# Reading an antibody interface on a DUF2188 domain-containing protein

The surface our binder covers spans strands, loops and part of a helix on its target, a DUF2188 domain-containing protein. It mixes hydrophobic side chains with charged ones, many of them acidic.

Target sequence: MTRTARIEPIKEETQESIIVSGWRVVDVTDPNGKREISRHETEPQAIEAARNYERETSSEPGSQPDDTQDYDGSELPRD

Starting antibody Fv: VH: EVKLQESGPSLVKPSQTLSLTCSVTGDSISRGPWSWIRQFPGNRLEYMGFVWGEEDTVYNPSLKSRISITRDTSKNQYYLDLNSVTTEDTAVYYCANYGLKYWGQGTTVTVSS VL: DIELTQSPATLSVTPGNSVSISCRASQSVTDSNGYKLLFWYQQKSHESPRLLIKYASFLESGIPSRFSGSGSGTDFTLSINSVETEDLAVYFCQQYMRFPPTFGGGTKLEIK

Structure prediction before any mutation:
């Protein structure tokens, strides 16, 4: 069974405005039951977490963690 | 393959509402956030806001109360409404994906009596 | 808002020479994992901005390798080695470490 994840902004109401306070990973495999998996400071952190989630929930025995599952984020840079 | 195109009037009178449409092809607008950006004479760019779900929007605080961004997933379009415009709203208006990788060609809106 | 200050405002160069464009942020654009939420764009006359550099230093697909980016913390640099006449444009840095995303004021590159 293959799980599909996406990332979404987290909006936060302050006294003066609505802002983006971070990014969350949501499991969207079930179109009627999306589920929040984790929260992150920045979009690239969330992208990495979503890729790891899809890799860890892959149903194929022996498959590589970075197989061909497409996620909207491209390859992330490293320091 | 993702393409965005702005459409709407090029001339708007002061105090009216500026209304623009962004038509998206090559991806579904339901898959993520979509943005409006404007560029003033003199090149200054201002991020205006984005929409990502049914009525899920965040706007630049500089524009709150005047700005509304909506979408229609059946037409694969999203929209900008900017109320009570002045000549200071004269700019080139762009639609773009949230990551600001895919941009429309831009549409020039002049606010003048 | 995070303010981005670019310098210089205008730069003239002879083709074949190299240039650097500076972008200074009013606060850090590096996240707790080390991702640098700083981007560079090229805008030619009558065109929309084109993404050149992601995450301070990563070249976007299809961009010539004479473009490069570097920097950390609040200080970032776009470098163009061996400038070509097609590089005539305005260059912008952009951040989205904090909402709203903001842009530098632009650097106009002129070709002598």
């Amino acid at each position: 069974m293959t799980r599909t994840a996406r990332i979404e902004p987290i909006k936060e109401e302050t006294q003066e405005s609505i802002i983006v306070s971070g990014w969350r990973v949501v499991d969207v495999t079930d179109p009627n039951g999306k589920r929040e998996i984790s929260r992150h400071e920045t979009e690239p952190q969330a992208i990495e977490a979503a890729r790891n989630y899809e890799r860890e929930t892959s149903s194929e025995p022996g498959s590589q963690p970075d197989d061909t599952q497409d996620y909207d984020g491209s390859e992330l840079p490293r320091d | 393959e993702v393409k965005l195109q702005e459409s709407g009037p090029s001339l708007v009178k002061p105090s009216q509402t500026l209304s623009l449409t962004c038509s998206v092809t090559g991806d579904s607008i339901s898959r993520g956030p979509w943005s409006w950006i404007r560029q003033f004479p003199g090149n200054r760019l201002e991020y205006m806001g984005f929409v990502w779900g049914e009525e899920d929007t965040v706007y630049n605080p500089s524009l709150k109360s005047r700005i509304s961004i909506t979408r229609d997933t059946s037409k694969n379009q999203y929209y900008l409404d900017l109320n009570s415009v002045t000549t200071e709203d004269t700019a080139v208006y762009y639609c773009a994906n949230y990551g600001l990788k895919y941009w429309g060609q831009g549409t020039t809106v002049t606010v003048s009596s | 808002d995070i303010e981005l200050t670019q310098s210089p405002a205008t730069l003239s160069v002879t083709p074949g020479n190299s240039v650097s464009i500076s972008c200074r942020a009013s606060q850090s654009v590096t996240d707790s994992n080390g991702y640098k939420l700083l981007f560079w764009y090229q805008q030619k006359s009558h065109e929309s901005p084109r993404l050149l550099i992601k995450y301070a230093s990563f070249l976007e697909s299809g961009i010539p390798s004479r473009f490069s980016g570097s920097g950390s913390g609040t200080d970032f640099t776009l470098s163009i080695n061996s400038v070509e006449t097609e590089d005539l444009a305005v260059y912008f840095c952009q951040q989205y470490m904090r909402f709203p995303p903001t842009f530098g004021g632009g650097t106009k590159l002129e070709i002598k």

All structures and effects on binding here are computed, not measured in a laboratory. Binder residues are marked heavy or light and numbered sequentially along each chain. Each step is compared with the baseline, the best design so far.

## Heavy p.Asp56Met, light p.Tyr55Gly and light p.Phe99Val

Q: How do these edits look for binding?

A: Very poor; predicted binding deteriorates sharply, and the baseline stays. There, heavy Asp56 forms a salt bridge with target Lys11, light Tyr55 rests on target Pro44, Leu76 and Pro77, and light Phe99 meets target Val20. The variant cannot be placed reliably. Losing a charge and aromatic surface together is a plausible cause.

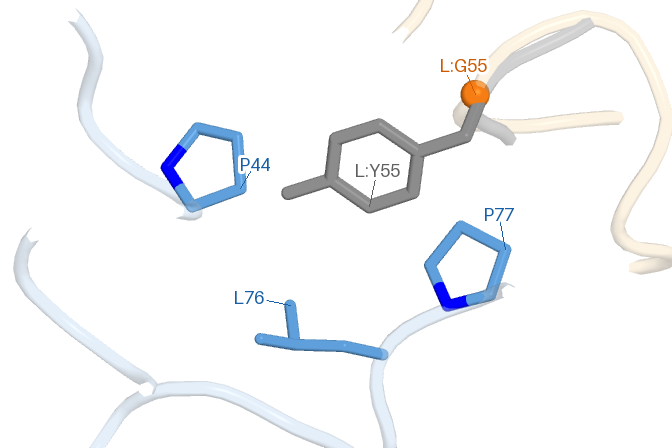
Light p.Tyr55Gly is overlaid on the baseline pose, with the old side chain gray, the new one orange, and target Pro44, Leu76 and Pro77 blue. Only one of the repeated predictions is pictured each time, with dashes for its possible hydrogen bonds; the text goes by what most predictions agree on, which may be fewer bonds.

## Heavy p.Thr57Asp and heavy p.Val58Leu

Q: Imagine the baseline with only these edits. How would its affinity compare?

A: Predicted affinity is far lower, so both are dropped. Heavy Thr57 only grazes target Lys11, whereas heavy Val58 nestles among target Lys11, Ile18, Ile19 and Val20. Leucine might fit that site badly, but without a dependable pose we cannot tell.

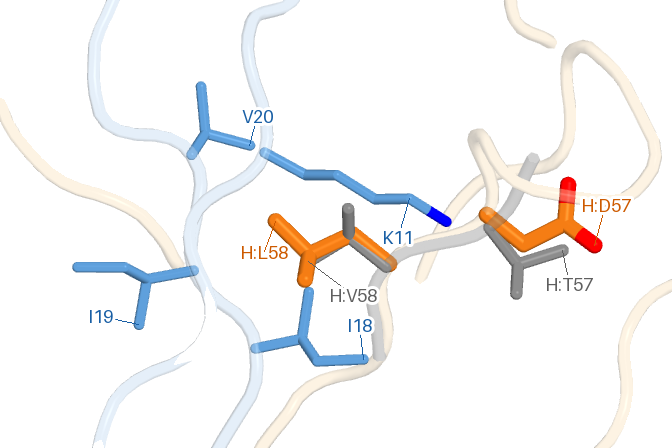
Heavy p.Val58Leu and p.Thr57Asp are overlaid on the baseline pose beside target Lys11, Ile18, Ile19 and Val20.

## Light p.Phe58Tyr

Q: Is the light p.Phe58Tyr variant a tighter or looser binder than the baseline?

A: Neither; computed affinity is similar, and the edit is left behind. Either ring lies against target Pro77, so the added hydroxyl seems to contribute little.

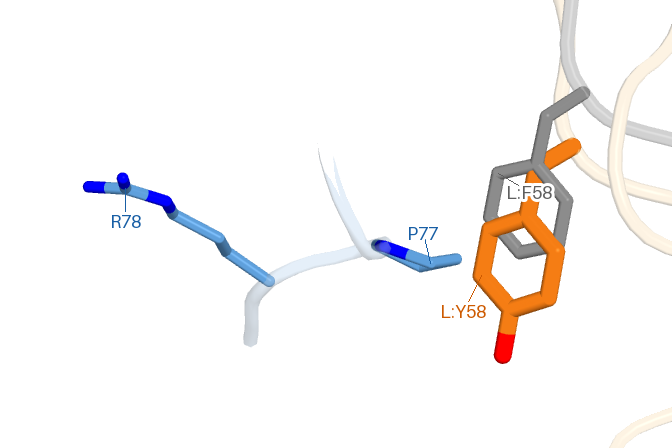
Light p.Phe58Tyr appears with target Pro77 and Arg78.

## Heavy p.Tyr98Asn, light p.Lys36Arg and light p.Tyr55Phe

Q: Could these edits cost the binder some grip?

A: Yes, the modelled grip loosens, and the baseline stands. Heavy position 98 trades contact with target Trp23 for a hydrogen bond to target Glu43. Light Phe55 keeps tyrosine's partners and adds target Tyr71, while light position 36 stays unengaged.

The pose shifts: heavy Trp52 gains target Ile7 and Trp23, heavy Val58 leaves target Ile18, and light Tyr96 loses its hydrogen bond to target Glu43. No single edit can be blamed.

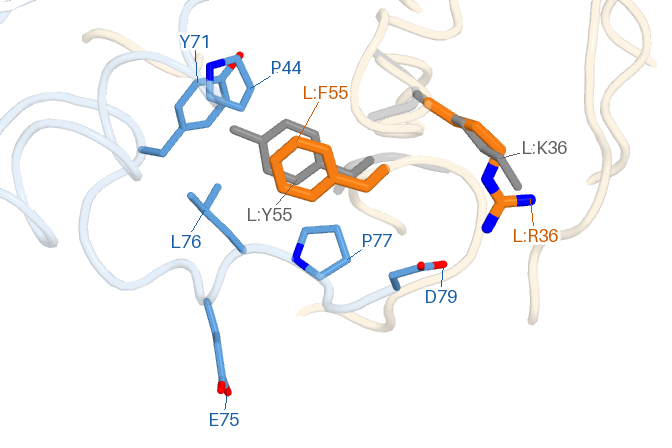
Light p.Tyr55Phe and p.Lys36Arg appear with target Pro44, Tyr71, Leu76 and Pro77.

## Light p.Phe99Trp

Q: With light p.Phe99Trp, would you call the result a stronger or weaker binder?

A: Stronger, by prediction, and it becomes the baseline. Phenylalanine reaches target Val20, while tryptophan's larger ring system covers target Ile19 too. Burying more hydrophobic surface probably explains the gain, which comes even though light Tyr96 loses its hydrogen bond to target Glu43.

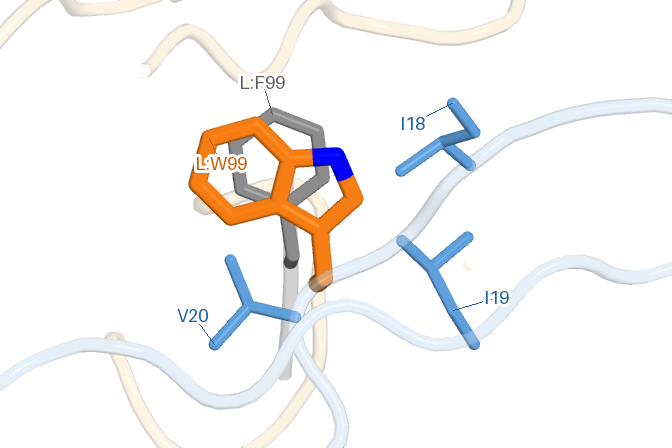
Light p.Phe99Trp appears with target Ile18, Ile19 and Val20.

## Heavy p.Tyr98His and light p.Met97Tyr

Q: Does this pair make the binder weaker?

A: No, predicted binding is about unchanged, and neither edit is kept. Heavy His98 retains target Trp23 and turns a packing contact with target Glu43 into a hydrogen bond. Light Tyr97 covers target Glu41 and Thr42, as methionine does, and hydrogen-bonds to the former. Such bonds may merely replace bonds to water.

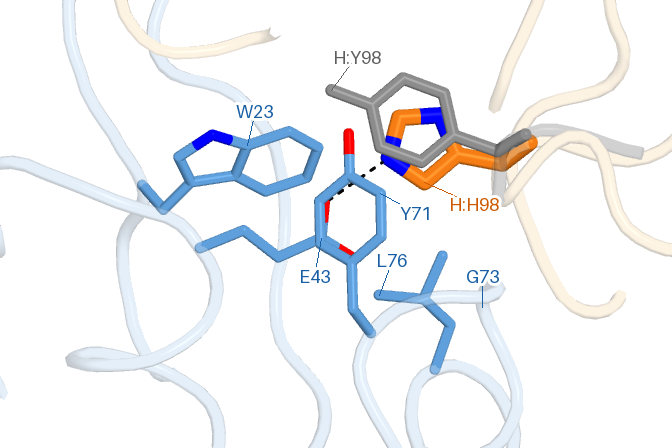
Heavy p.Tyr98His appears with target Trp23 and Glu43.

## Light p.Ser32Val, p.Phe39Gly and p.Tyr55Phe

Q: How does this light-chain trio look for binding?

A: Very poor; computed binding falls steeply, so we discard it. Baseline light Ser32 hydrogen-bonds to target Glu41 and Gln45, light Tyr55 covers target Pro44, Leu76 and Pro77, and light Phe39 has no lasting target contact. No trustworthy pose emerges for the variant. Valine lacks serine's hydroxyl and glycine might leave a cavity within the antibody, but both explanations are conjecture.

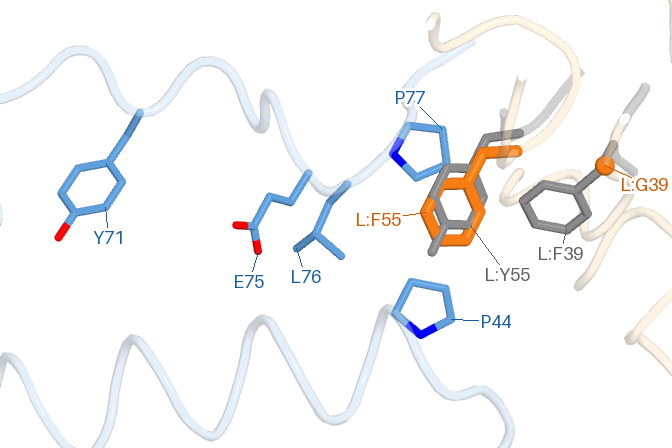
Light p.Tyr55Phe and p.Phe39Gly appear with target Pro44, Leu76 and Pro77.

## Light p.Phe58Val

Q: Imagine changing the baseline only by light p.Phe58Val. How would affinity compare?

A: Expected affinity is comparable, and phenylalanine stays. Valine gives up the contact with target Pro77 and finds no stable replacement, suggesting that this ring matters little.

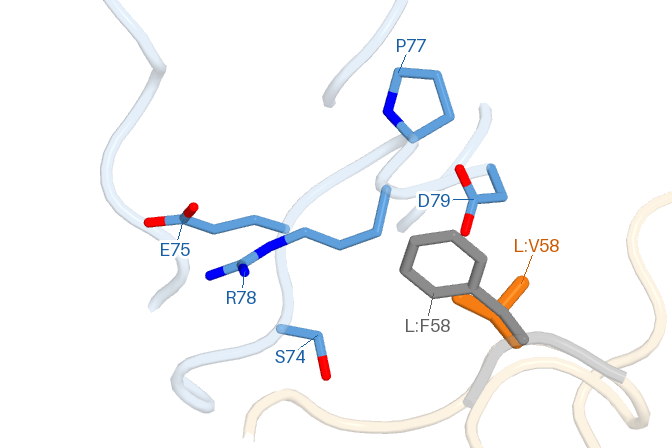
Light p.Phe58Val appears with target Glu75, Pro77 and Arg78.

## Light p.Tyr35Phe, p.Phe39Tyr and p.Glu60Ile

Q: Is this variant tighter or looser than the baseline?

A: Neither; predicted affinity roughly matches, so nothing carries forward. Light Phe35 loses tyrosine's hydrogen bond to target Glu48 but still lies against target Pro44, Gln45 and Leu76. Light Tyr39 now brushes target Glu43, and light position 60 remains unengaged. Heavy Glu55 gains a backbone hydrogen bond to target Lys11, so the lost bond may be either dispensable or offset.

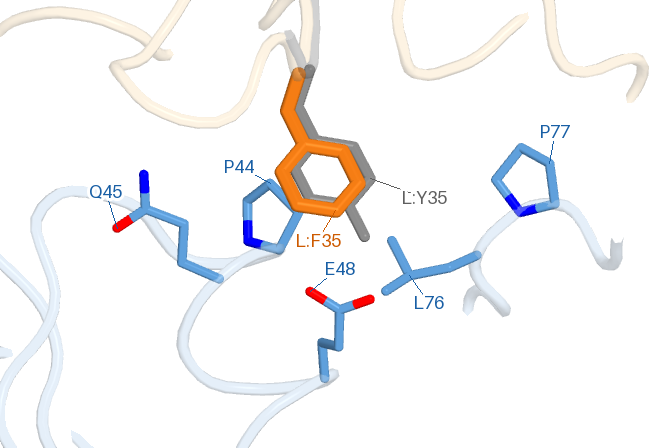
Light p.Tyr35Phe appears with target Pro44, Gln45, Glu48 and Leu76.

## Heavy p.Gly32Leu, heavy p.Gly99Ala and light p.Asp31Ser

Q: Could this combination cost some grip?

A: Yes, the predicted grip loosens, and we keep the baseline. Where the glycines have no regular partners, heavy Leu32 meets target Asp70 and heavy Ala99 skims target Tyr71. Other heavy residues gain contacts with target Arg6, Pro9 and Lys11.

Light Ser31, however, loses aspartate's hydrogen bonds and close fit to target Thr42 and Gln45. That may outweigh relief from the like charge of target Glu41, although replacing flexible glycines could also strain the loops.

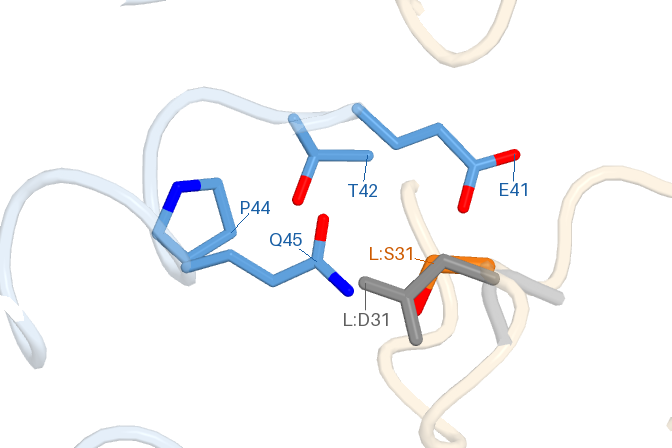
Light p.Asp31Ser appears with target Glu41, Thr42 and Gln45.

## Heavy p.Gly32Phe and light p.Tyr55Lys

Q: Would you call the result of these edits stronger or weaker?

A: Weaker, as modelled, and it is set aside. Light Lys55 holds target Pro44 but releases target Leu76 and Pro77. In a shifted pose, heavy Phe32 newly reaches target Pro77, while light Tyr35 and Phe58 lose target Leu76 and Pro77 respectively. Lysine may cover this nonpolar patch poorly, or the new ring may displace the binder.

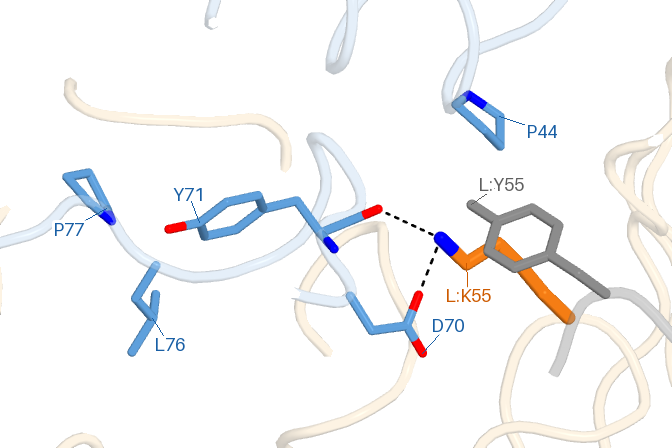
Light p.Tyr55Lys appears with target Pro44, Leu76 and Pro77.

## Heavy p.Tyr59His

Q: Does heavy p.Tyr59His weaken the binder?

A: No, computed binding is essentially unchanged, and tyrosine stays. Both rings only graze target Ile18, so there is probably little to gain or lose.

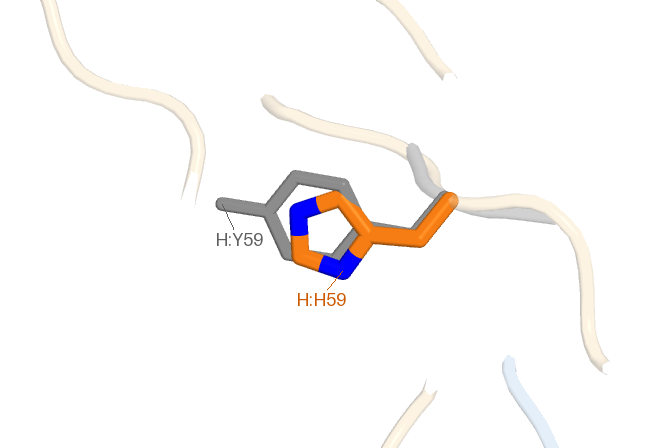
Heavy p.Tyr59His appears with no target residue near enough to draw.

## Light p.Lys36Arg

Q: How does light p.Lys36Arg look on its own?

A: Unremarkable, with predicted binding much the same and the baseline retained. Neither side chain engages the target consistently. This suggests that the earlier loss involving this edit owes more to its companions.

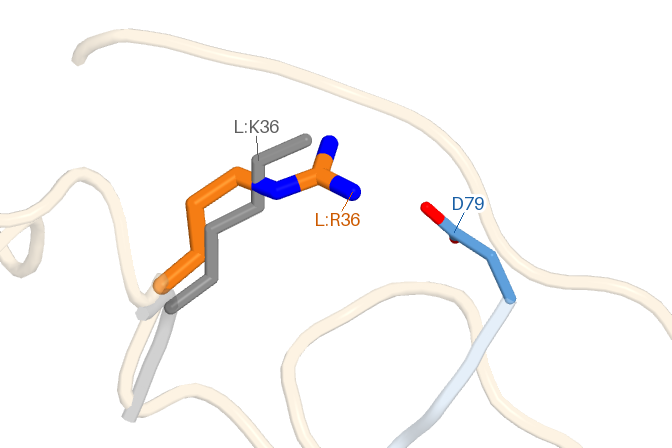
Light p.Lys36Arg appears with target Asp79.

## Light p.Glu60Tyr

Q: Imagine light p.Glu60Tyr as the only difference. How would affinity compare?

A: Modelled affinity is comparable, and the edit is not adopted. Neither residue settles against the target. Heavy Glu55 again gains a backbone hydrogen bond to target Lys11, without evident benefit.

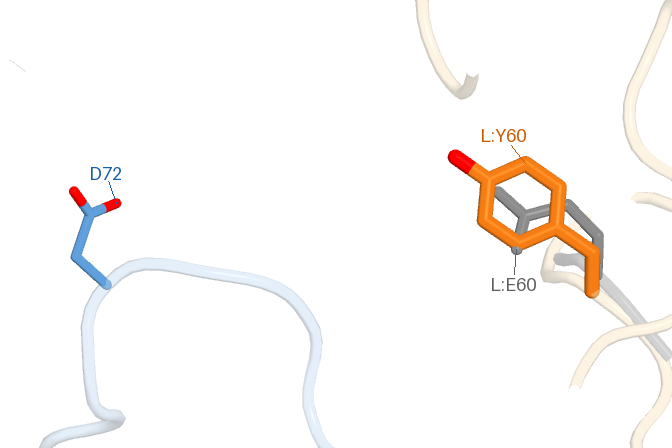
Light p.Glu60Tyr appears with target Asp72.

## Heavy p.Phe50Leu, heavy p.Glu55Tyr and light p.Ser32Arg

Q: Is this variant tighter or looser than the baseline?

A: Neither, by prediction, so the baseline holds. Heavy Leu50 largely withdraws from target Pro9 and Val20. Light Arg32 keeps the backbone hydrogen bond to target Glu41 but loses serine's other bonds to target Glu41 and Gln45. Meanwhile, heavy position 55 goes from brushing target Lys11 to a backbone hydrogen bond, and heavy Pro33 gains target Pro9, Trp23 and Tyr71. Gains and losses may cancel.

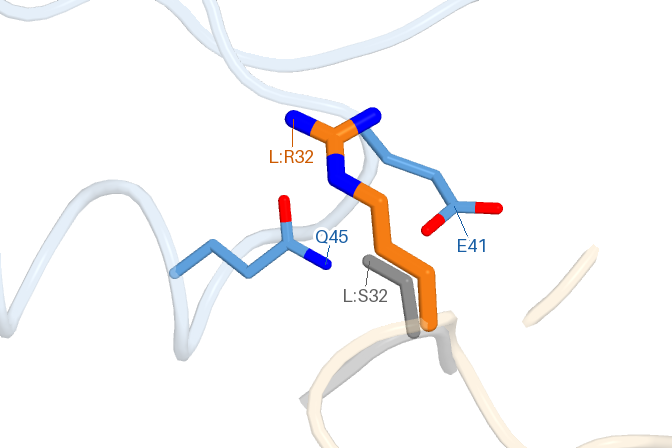
Light p.Ser32Arg appears with target Glu41 and Gln45.

## Heavy p.Pro33Gln and heavy p.Gly99Glu

Q: Could this pair cost the binder some grip?

A: No, the predicted grip tightens, and both edits enter the baseline. Neither old residue holds the target steadily. Now heavy Gln33 lies against target Pro9 and Trp23, and heavy Glu99 against target Glu43. Target Lys11 also gains packing from heavy Asp56 and a backbone hydrogen bond from heavy Thr57. The closer fit apparently outweighs placing a negative charge near target Glu43 and Asp72, though neither edit earns the credit alone.

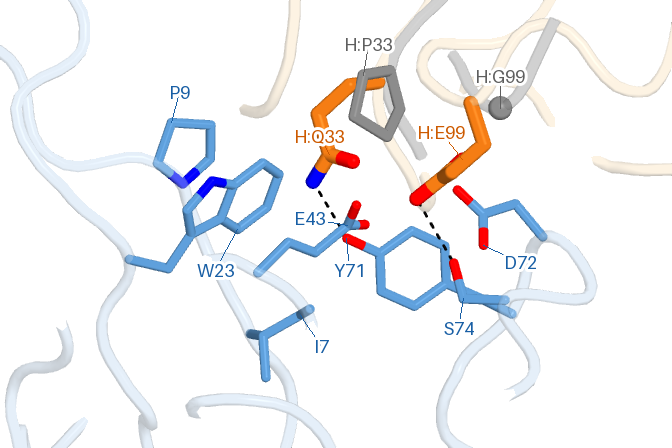
Heavy p.Pro33Gln and p.Gly99Glu appear with target Pro9, Trp23, Glu43 and Asp72.

## Heavy p.Phe50Ile, p.Thr57Trp and p.Tyr98Glu

Q: With these edits made, would you call the binder stronger or weaker?

A: Stronger, as computed, and all three are kept. Heavy Trp57 exchanges a backbone hydrogen bond to target Lys11 for packing against target Lys11 and Ile18. Heavy Ile50 leaves target Val20 and only skims target Pro9. Heavy Glu98 retains target Trp23 but brings a like charge near target Glu43.

Elsewhere, heavy Glu99 no longer has its charge close to target Glu43. At target Lys11, heavy Asp56 loses its salt bridge and packing, while heavy Glu55 gains a backbone hydrogen bond. Tryptophan's broad surface may help, but these mixed contacts do not settle the cause.

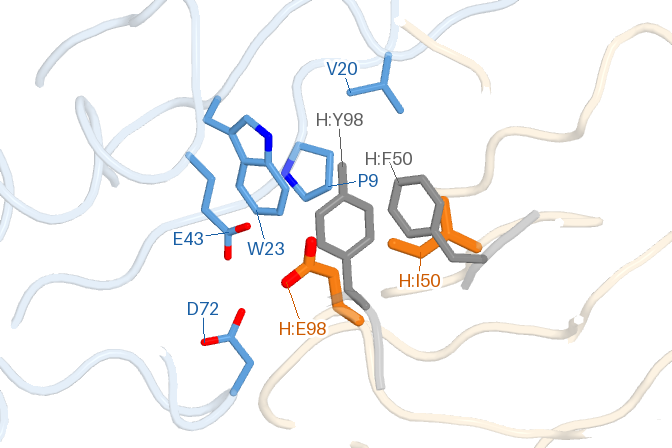
Heavy p.Tyr98Glu and p.Phe50Ile appear with target Pro9, Val20, Trp23 and Glu43.

## The design and its target

The best design combines light p.Phe99Trp with heavy p.Pro33Gln, p.Phe50Ile, p.Thr57Trp, p.Tyr98Glu and p.Gly99Glu. It is predicted to bind far better than the start, with a confidently modelled interface.

Final sequence: VH: EVKLQESGPSLVKPSQTLSLTCSVTGDSISRGQWSWIRQFPGNRLEYMGIVWGEEDWVYNPSLKSRISITRDTSKNQYYLDLNSVTTEDTAVYYCANEELKYWGQGTTVTVSS VL: DIELTQSPATLSVTPGNSVSISCRASQSVTDSNGYKLLFWYQQKSHESPRLLIKYASFLESGIPSRFSGSGSGTDFTLSINSVETEDLAVYFCQQYMRWPPTFGGGTKLEIK

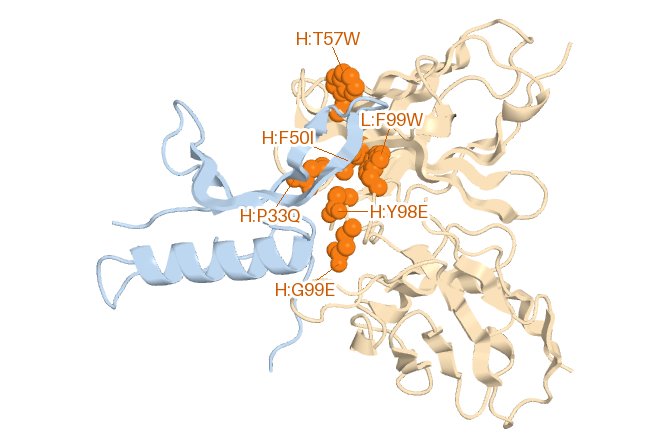
The final complex shows the target in pale blue and the binder in pale orange, with side chains that differ from the start as orange spheres.

What, then, does this target want? Along its strands, the predictions favor broad hydrophobic coverage. Light Trp99 on target Ile19 and Val20 is the one gain traced to a single edit. Heavy Trp52, Trp57 and Val58 surround target Lys11, and heavy Gln33 lies on target Pro9 while hydrogen-bonding to the backbone of target Ile7. Heavy Glu98 covers target Trp23, and both it and heavy Glu99 are accepted despite acidic neighbors.

Around the helix, the favored design keeps small hydrogen-bonding side chains, light Asp31 and Ser32, facing target Glu41, Thr42 and Gln45. Aromatic light Tyr35 and Tyr55 cover target Pro44, the latter extending to target Leu76 and Pro77. Light positions 36, 58 and 60 and heavy position 59 tolerate the replacements tried.

The predictions argue for caution in replacing light Tyr55, light Asp31 or heavy Val58, shrinking light positions 39 or 99, or adding bulk at heavy Gly32. Each of those warnings rests on combined edits, so treat it as a suspicion.